# Nanobody mutations against a Parabacteroides DUF721 protein

On this DUF721 domain-containing protein from Parabacteroides, the site spans strands and loops where hydrophobic side chains lie among acidic and basic ones. A binder has to cover the nonpolar surface without burying charges that lack partners. All structures and binding effects described here are computed, not measured.

Target: MRRTNVQPIGEILRDFFEDNPEIYEKIMEVRIERTWPKILGPMAQQYTSLMYVRDRILYVYMKSAVLRTELLYCKDKLRDSINKELGSGYLFDLVIR

Starting nanobody: QVQLVESGGGLVRTGGSLRLSCAASGSLSSIIVAKWYRQAPGLQREWIATITSDGSANYASSVEGRFTGSRENEETVYLYLNNLEPEDTAVYYCEVLLRGSYDSYWGQGTQVTVSS

Folding the sequences together gives this model.
């Protein structure tokens, strides 16, 4: 009796994204943008002027100098929180400007 | 096989300078991003600098203005430590993300000791 030919969806998607790293990066960027307000609360969007991902680094530009200083102080914890929401260790670092 | 080696530490007087080096070699050696950390005995590891692929850098406030990160080439980054103080005494580590690898790599560390 032949077994059903089922491959894990995650394995197929990983192979595709390894061959298409720019697409994967953009997908992760969108997921991070959705996660950002969940972690920082309702003021995240109001005080964030720009965010993007390059080379597994999240670049974030803040309108508030006080918030920028606070986020820089805790950026490792912030990175870990985002990665936990993503379900992976995707982000290597944050650059807060 | 991949190796990551920090070097350039040593004993210096207050106000002195050192250049730390972080070099990757082996089957993967192209550094996309490098982070520098330090750890004094009995303290938590402290992030101090990130050097990105374009050569730009971001610094912890404790070292900004005194330390400068730079990229020598794809395989080597530097951290220039200037105006060193005894509080800068620590083991300095680099953590790098290499092209072709999902996991990062850590060096063994290099000791910096600043005497009065």
């Amino acid at each position: 009796m032949r077994r059903t030919n089922v491959q894990p969806i995650g394995e197929i998607l990983r192979d595709f994204f390894e061959d298409n790293p720019e697409i994967y990066e953009k997908i992760m960027e969108v997921r991070i943008e959705r996660t950002w307000p969940k972690i920082l609360g309702p003021m995240a969007q109001q005080y964030t002027s720009l965010m993007y991902v390059r080379d597994r680094i999240l670049y974030v530009y803040m309108k508030s100098a006080v918030l920028r200083t606070e986020l820089l102080y805790c950026k490792d914890k912030l990175r870990d929180s985002i990665n936990k929401e993503l379900g992976s260790g995707y982000l290597f670092d944050l650059v807060i400007r | 096989q991949v190796q990551l080696v920090e070097s350039g530490g040593g004993l210096v007087r207050t106000g002195g300078s050192l250049r730390l080096s972080c070099a990757a070699s082996g089957s993967l050696s192209s550094i996309i991003v490098a982070k520098w950390y330090r750890q004094a005995p009995g303290l938590q590891r402290e992030w101090i600098a990130t050097i990105t692929s374009d050569g730009s850098a971001n610094y912890a406030s404790s070292v900004e203005g005194r330390f400068t990160g730079s990229r020598e080439n794809e395989e080597t980054v530097y951290l220039y430590l200037n105006n060193l103080e005894p509080e800068d005494t620590a083991v300095y580590y680099c953590e790098v993300l290499l092209r072709g690898s999902y996991d990062s790599y850590w060096g063994q560390g290099t000791q910096v000791t600043v005497s009065s």

Numbering is sequential along each chain and follows no antibody scheme. Mutations are always in the binder, and target residues are marked as such. Each trial is compared with the reference, the best design up to that point.

## Trial 1

Mutating Glu95 to Trp and Tyr102 to Trp, both in CDR3, gives a poorer predicted binder. In the reference, Glu95 lies against target Phe92, while Tyr102 rests on target Arg56 and hydrogen-bonds to it through the backbone. The indoles may be too bulky, but the variant has no reliable placement to confirm this.

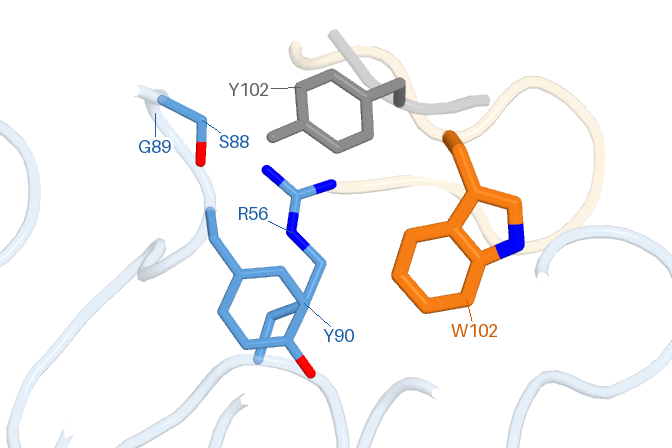
Tyr102 to Trp, overlaid on the earlier pose, with the old side chain gray, the new one orange and target Arg56, Ser88, Gly89 and Tyr90 blue. Only one of the repeated predictions is pictured each time, with dashes for its possible hydrogen bonds; the text follows the consensus of the predictions, so the two can differ.

## Trial 2

With Asn58 to Phe in CDR2 and Val96 to Tyr in CDR3, the design comes out behind in the prediction. Asn58 originally touches target Val95, and Val96 only grazes target Phe92. Aromatic rings might suit such nonpolar neighbors, but the variant's position is uncertain and the loss unexplained.

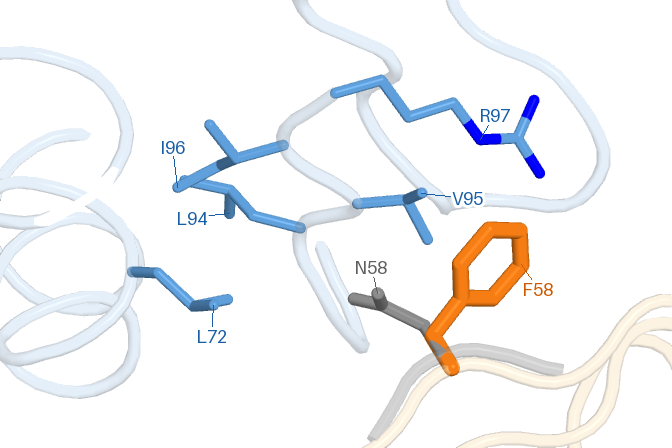
Asn58 to Phe, overlaid on the earlier pose, near target Leu72, Val95 and Arg97.

## Trial 3

Val33 to Tyr in CDR1, with Tyr102 to Lys, makes a poorer predicted binder. Val33 fits against target Ile57 and Phe92, and Tyr102 against target Arg56. No dependable pose emerges, though crowding at 33 or a new positive charge near the arginine could contribute.

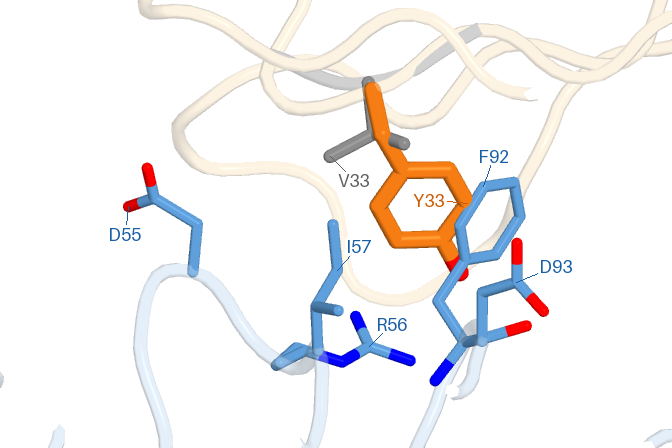
Val33 to Tyr, overlaid on the earlier pose, near target Asp55, Ile57 and Phe92.

## Trial 4

Ile32 to Leu in CDR1 and Ser56 to Thr in CDR2 come out ahead in the prediction, and both carry into the new reference. Leu32 leans on target Asp55 as isoleucine did. Ser56 brushed target Arg97, whereas Thr56 has no lasting partner. These contacts do not explain the gain.

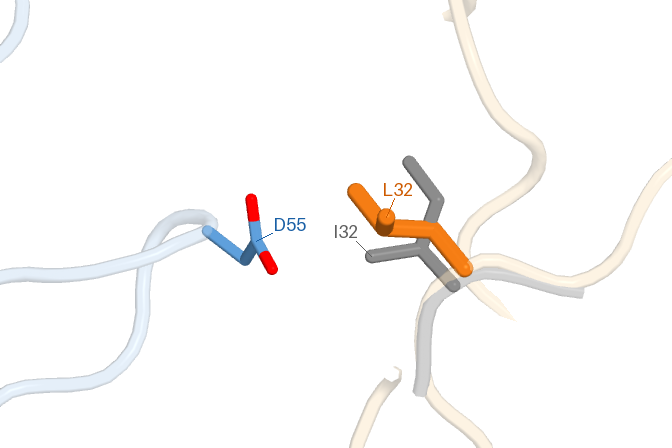
Ile32 to Leu beside target Asp55.

## Trial 5

Combining Thr52 to Ala in CDR2 with Leu97 to Gln in CDR3 yields a far poorer predicted binder. Thr52 contacts target Ile57, and Leu97 lies against target Arg56 and Phe92. Both mutations give up nonpolar surface, a plausible cost, although the variant cannot be placed reliably.

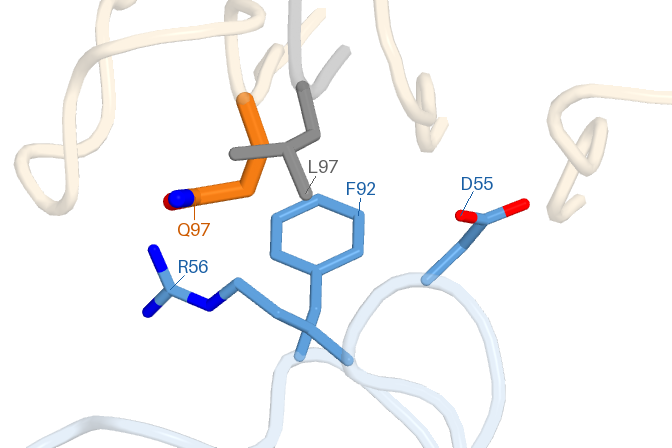
Leu97 to Gln near target Asp55, Arg56 and Phe92.

## Trial 6

The CDR3 pair Leu97 to Phe and Tyr102 to Ile comes out far behind in the prediction. Both original residues touch target Arg56, and Leu97 also meets target Phe92. The new arrangement is unresolved, but hydrophobic character alone appears insufficient at these positions.

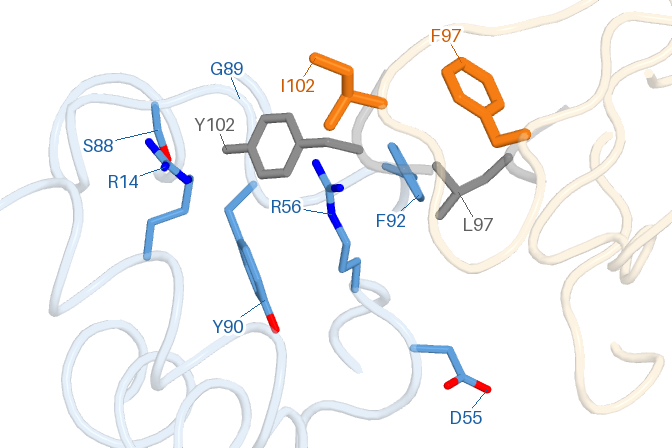
Leu97 to Phe and Tyr102 to Ile near target Arg56, Tyr90 and Phe92.

## Trial 7

Lys35 to Arg in CDR1, with Tyr102 to Ile, produces a much poorer predicted binder. Arg35 forms salt bridges with target Asp76 and Asp93, but loses lysine's hydrogen bond to the backbone of target Phe92. It also sits near target Lys75 as well as Arg79, both positive. Ile102 keeps the backbone bond to target Arg56 but rests on target Arg14 instead. Repulsion or altered packing may outweigh the salt bridges.

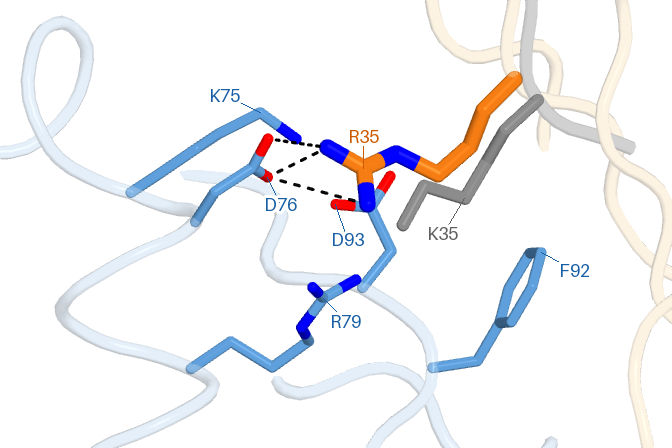
Lys35 to Arg among target Lys75, Asp76, Arg79, Phe92 and Asp93.

## Trial 8

Tyr59 to Phe in CDR2 and Tyr102 to Met leave the design far behind in the prediction. Binder Tyr59 only skims target Leu72, so losing the Tyr102 ring beside target Arg56 seems the likelier cost. Without a trustworthy pose, that remains an inference.

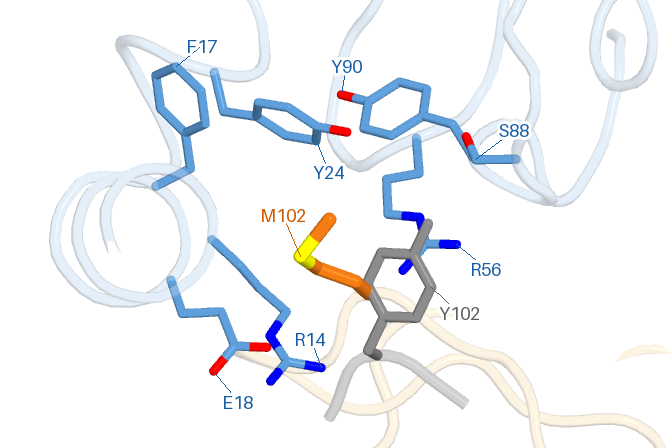
Tyr102 to Met near target Tyr24, Arg56 and Tyr90.

## Trial 9

Ser30 to Arg in CDR1 and Leu97 to Ala give a better predicted binder, which becomes the reference. Neither residue at 30 has a steady target contact. Ala97 still touches target Phe92 but no longer Arg56.

Elsewhere, Leu32 reaches target Arg56, Val33 meets target Asp55, and Ser53 bonds to that aspartate through its backbone. Lys35 loses its bond to target Phe92, and framework Trp47 leaves target Leu72 and Lys75. The smaller residue at 97 may let the loops settle closer, though Arg30 could also contribute.

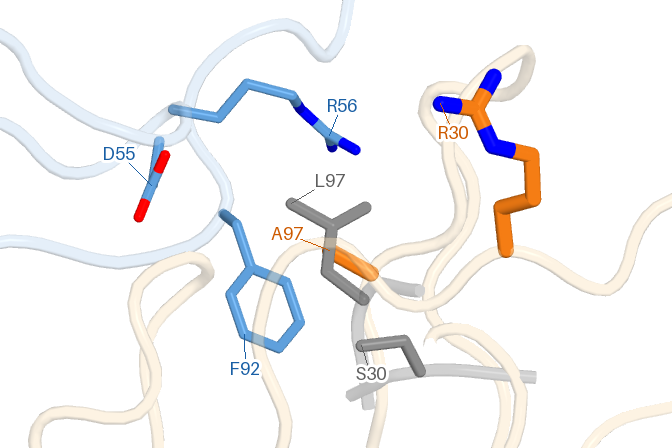
Leu97 to Ala and Ser30 to Arg, with target Asp55, Arg56 and Phe92.

## Trial 10

A far poorer predicted binder results from Val33 to Lys and Tyr102 to Arg. In the current reference, Val33 touches target Asp55, Ile57 and Phe92. Tyr102 bonds to target Tyr24 and Arg56 and lies along target Ser88, Gly89 and Tyr90. The variant's pose is uncertain, but burying charge in either place is probably costly.

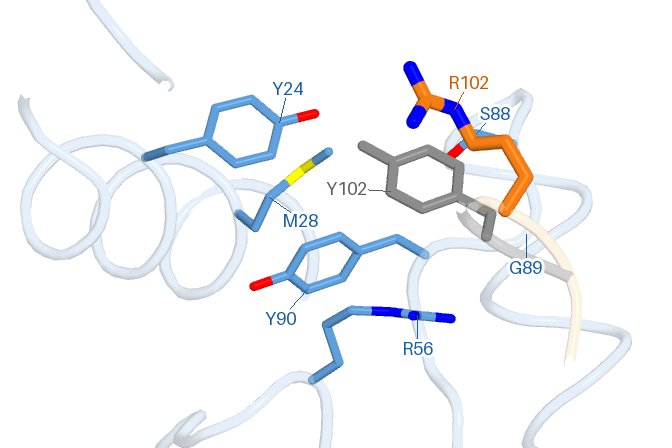
Tyr102 to Arg, overlaid on the earlier pose, near target Tyr24, Arg56 and Tyr90.

## Trial 11

Thr52 to Asn with Ala97 to Gly comes out far behind in the prediction. Thr52 lightly touches target Asp55, Ile57 and Tyr59, and Ala97 meets target Phe92. Glycine removes that methyl group and may loosen CDR3, though no reliable pose supports this reading.

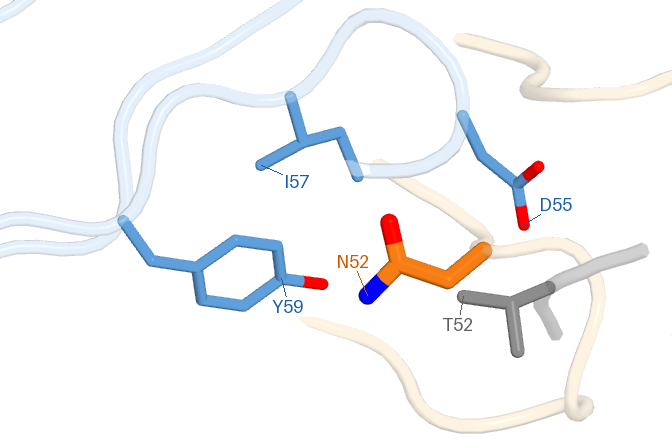
Thr52 to Asn near target Asp55, Ile57 and Tyr59.

## Trial 12

Pairing Val33 to Tyr with Tyr102 to Phe makes a poorer predicted binder. Tyr33 keeps target Ile57 and Phe92 and bonds to the backbone of target Asp55. Phe102, lacking a hydroxyl, lies against target Phe17, Pro21, Tyr24 and Tyr90 without tyrosine's hydrogen bonds.

The pose shifts, and Leu32 and Ser53 lose their hold on the target's Asp55 loop. New interactions, including a salt bridge from Glu95 to target Arg79, apparently do not compensate.

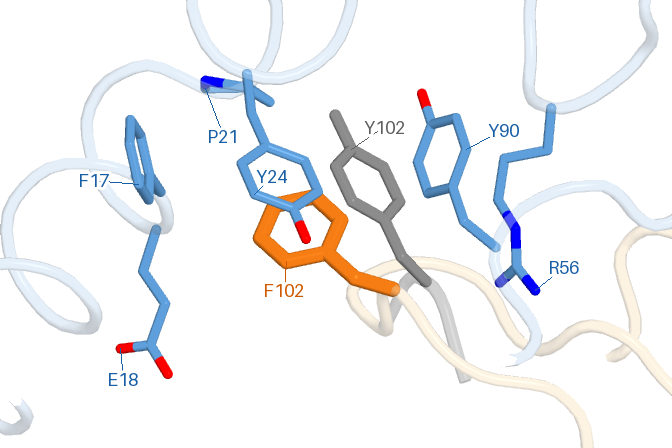
Tyr102 to Phe, with the old binder overlaid on the new pose, near target Phe17, Pro21, Tyr24 and Tyr90.

## Trial 13

Leu32 to Ile and Ser101 to Asp in CDR3 fall far behind in the prediction. Leu32 lies against target Asp55 and Arg56, and the Ser101 backbone bonds to that arginine. Aspartate might be expected to attract it, but the variant has no settled placement and the cause is unclear.

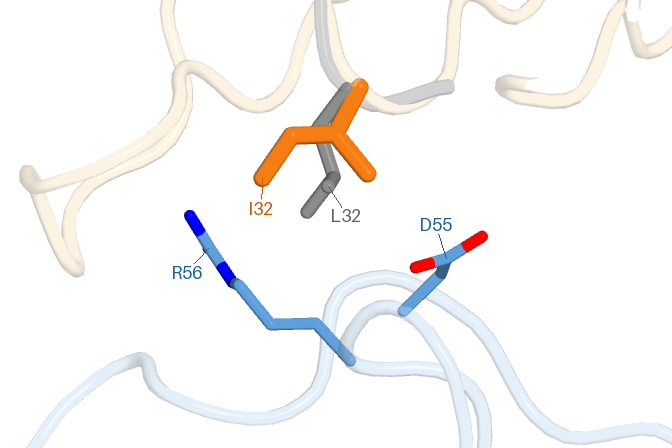
Leu32 to Ile beside target Asp55 and Arg56.

## Trial 14

With Thr50 to Tyr and Thr52 to Tyr in CDR2, the design comes out ahead in the prediction and becomes the reference. Thr50 had no steady contact, and Thr52 only light ones. Tyr50 covers target Ile57, Asp93 and Val95 and hydrogen-bonds to the aspartate. Tyr52 lies against target Arg54 and Asp55 and bonds to target Tyr59.

As the pose shifts, Thr56 gains a bond to target Arg54 and Val33 leaves target Ile57. Tyrosine plausibly suits this mixed surface because its ring covers nonpolar atoms while its hydroxyl serves polar neighbors.

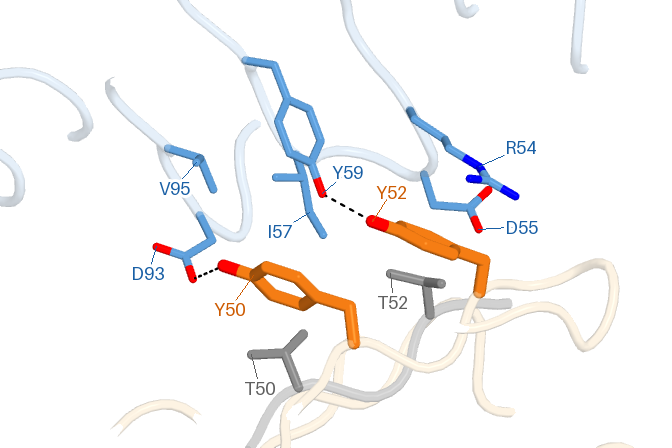
Thr50 to Tyr and Thr52 to Tyr against target Arg54, Asp55, Ile57, Tyr59, Asp93 and Val95.

## Trial 15

Ser53 to Gly in CDR2 and Ser104 to Gly in CDR3 make a much poorer predicted binder. Position 53 loses its side-chain and backbone bonds to target Asp55, and position 104 no longer touches target Phe92. The pose moves, and a new backbone bond from Leu98 to target Arg56 seems inadequate compensation.

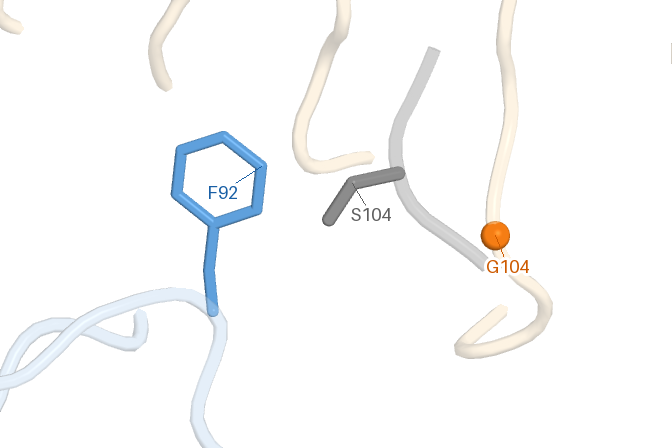
Ser104 to Gly beside target Phe92.

## Trial 16

The prediction puts Tyr52 to Gly with Ser101 to Lys far behind. Glycine removes the side chain that met target Arg54, Asp55 and Tyr59, while lysine adds positive charge where the backbone bonded to target Arg56. Either could matter, and the variant's pose is undetermined.

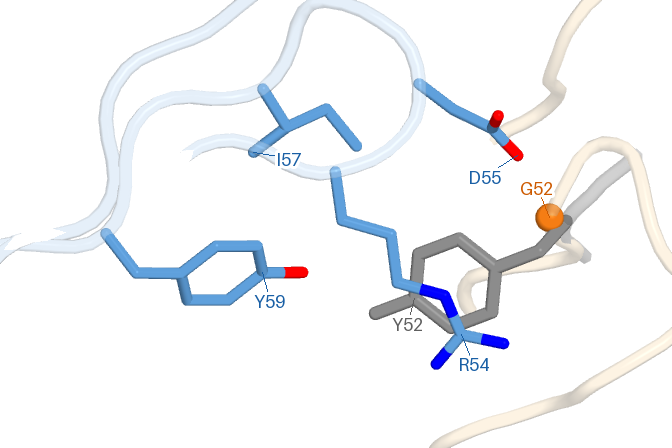
Tyr52 to Gly, overlaid on the earlier pose, near target Arg54, Asp55 and Tyr59.

## Trial 17

Tyr50 to Thr and Tyr52 to Asn give a poorer predicted binder. Thr50 merely grazes target Ile57, Asn52 retains only target Arg54, and the hydrogen bonds to target Asp93 and Tyr59 disappear. Val33 regains target Ile57, but Ser104 leaves target Phe92. The shorter side chains seem unable to span this surface.

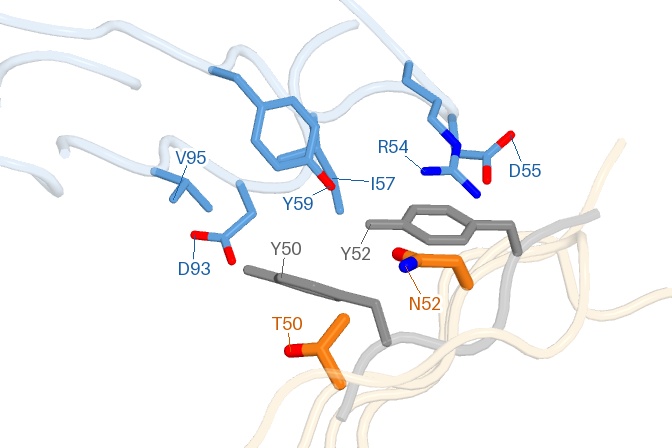
Tyr50 to Thr and Tyr52 to Asn near target Arg54, Ile57, Tyr59 and Asp93.

## Trial 18

With Tyr50 to Ile and Tyr102 to Ser, the variant comes out far behind in the prediction. Ile50 makes only faint contact with target Asp93. Ser102 preserves the bonds to target Tyr24 and Arg56 but rests only on target Tyr90. The pose shifts, and Tyr52 leaves target Arg54. Hydrogen bonds alone apparently cannot replace the surface covered by the rings.

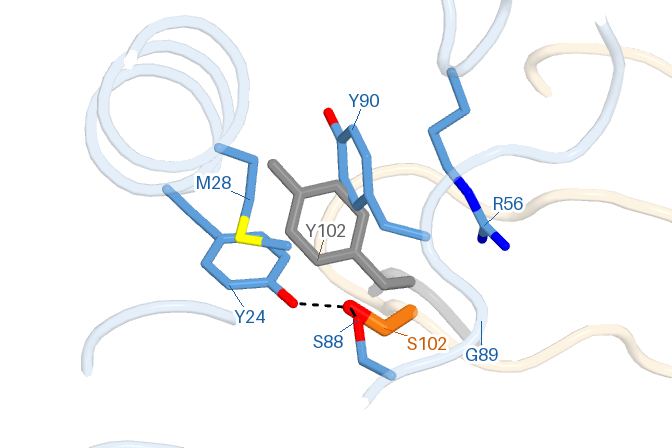
Tyr102 to Ser, with the old binder overlaid on the new pose, near target Tyr24, Arg56 and Tyr90.

## Trial 19

Lys35 to Tyr with Tyr52 to Phe is a far poorer predicted binder. In the reference, Lys35 touches target Phe92 and forms a salt bridge with target Asp93, while Tyr52 bonds to target Tyr59. The mutations remove the charge and hydroxyl involved, a likely cost, although no dependable pose confirms it.

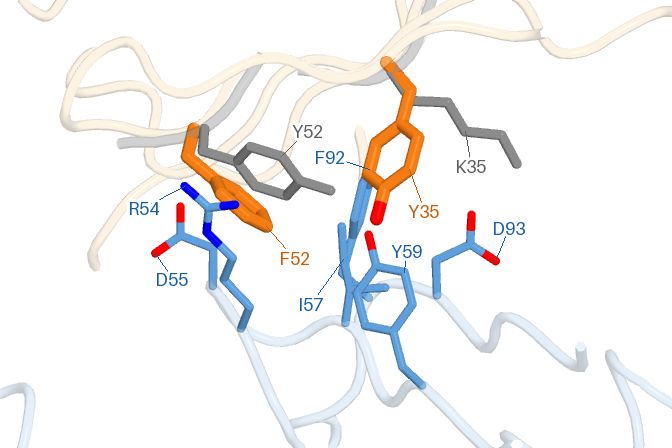
Lys35 to Tyr and Tyr52 to Phe, overlaid on the earlier pose, near target Tyr59, Phe92 and Asp93.

## The resulting design

The trial 14 design is the best overall and a far better predicted binder than the start, with a confidently modelled interface. It carries Arg30, Leu32, Tyr50, Tyr52, Thr56 and Ala97.

Final nanobody: QVQLVESGGGLVRTGGSLRLSCAASGSLSRILVAKWYRQAPGLQREWIAYIYSDGTANYASSVEGRFTGSRENEETVYLYLNNLEPEDTAVYYCEVALRGSYDSYWGQGTQVTVSS

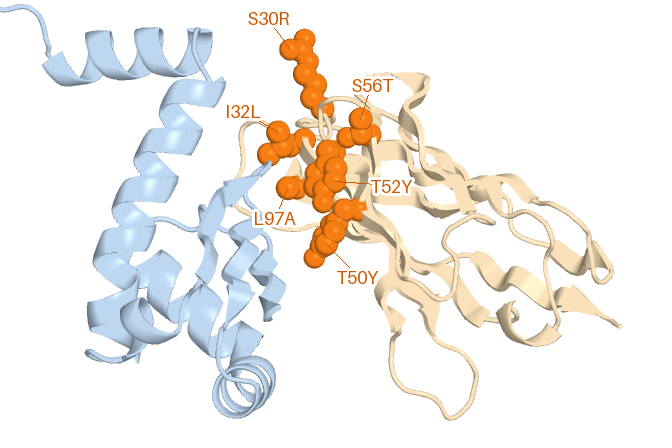
The final complex, with the target pale blue, the binder pale orange and side chains that differ from the start as orange spheres.

## What the predictions favor

Because mutations come in pairs, preferences at single positions are inferences. The predictions favor tyrosines at binder positions 50 and 52, covering the target's strands and bonding to its Asp93 and Tyr59. They also favor Tyr102, which lies between target Arg56 and the Ser88 to Tyr90 loop and bonds to target Tyr24. Every variant replacing it comes out behind.

Around target Phe92, the favored binder residues are compact Val33, Ala97 and Ser104, alongside Glu95 and Lys35, the latter paired with target Asp93. Along target Arg54 to Arg56, Leu32 supplies nonpolar contact, Asp54 a salt bridge, and Ser53, Thr56 and the Ser101 backbone hydrogen bonds.

The predictions argue against added bulk around target Phe92, new charges at binder positions 33, 101 or 102, glycine at contact positions, and removing any of the interface tyrosines' rings or hydroxyls.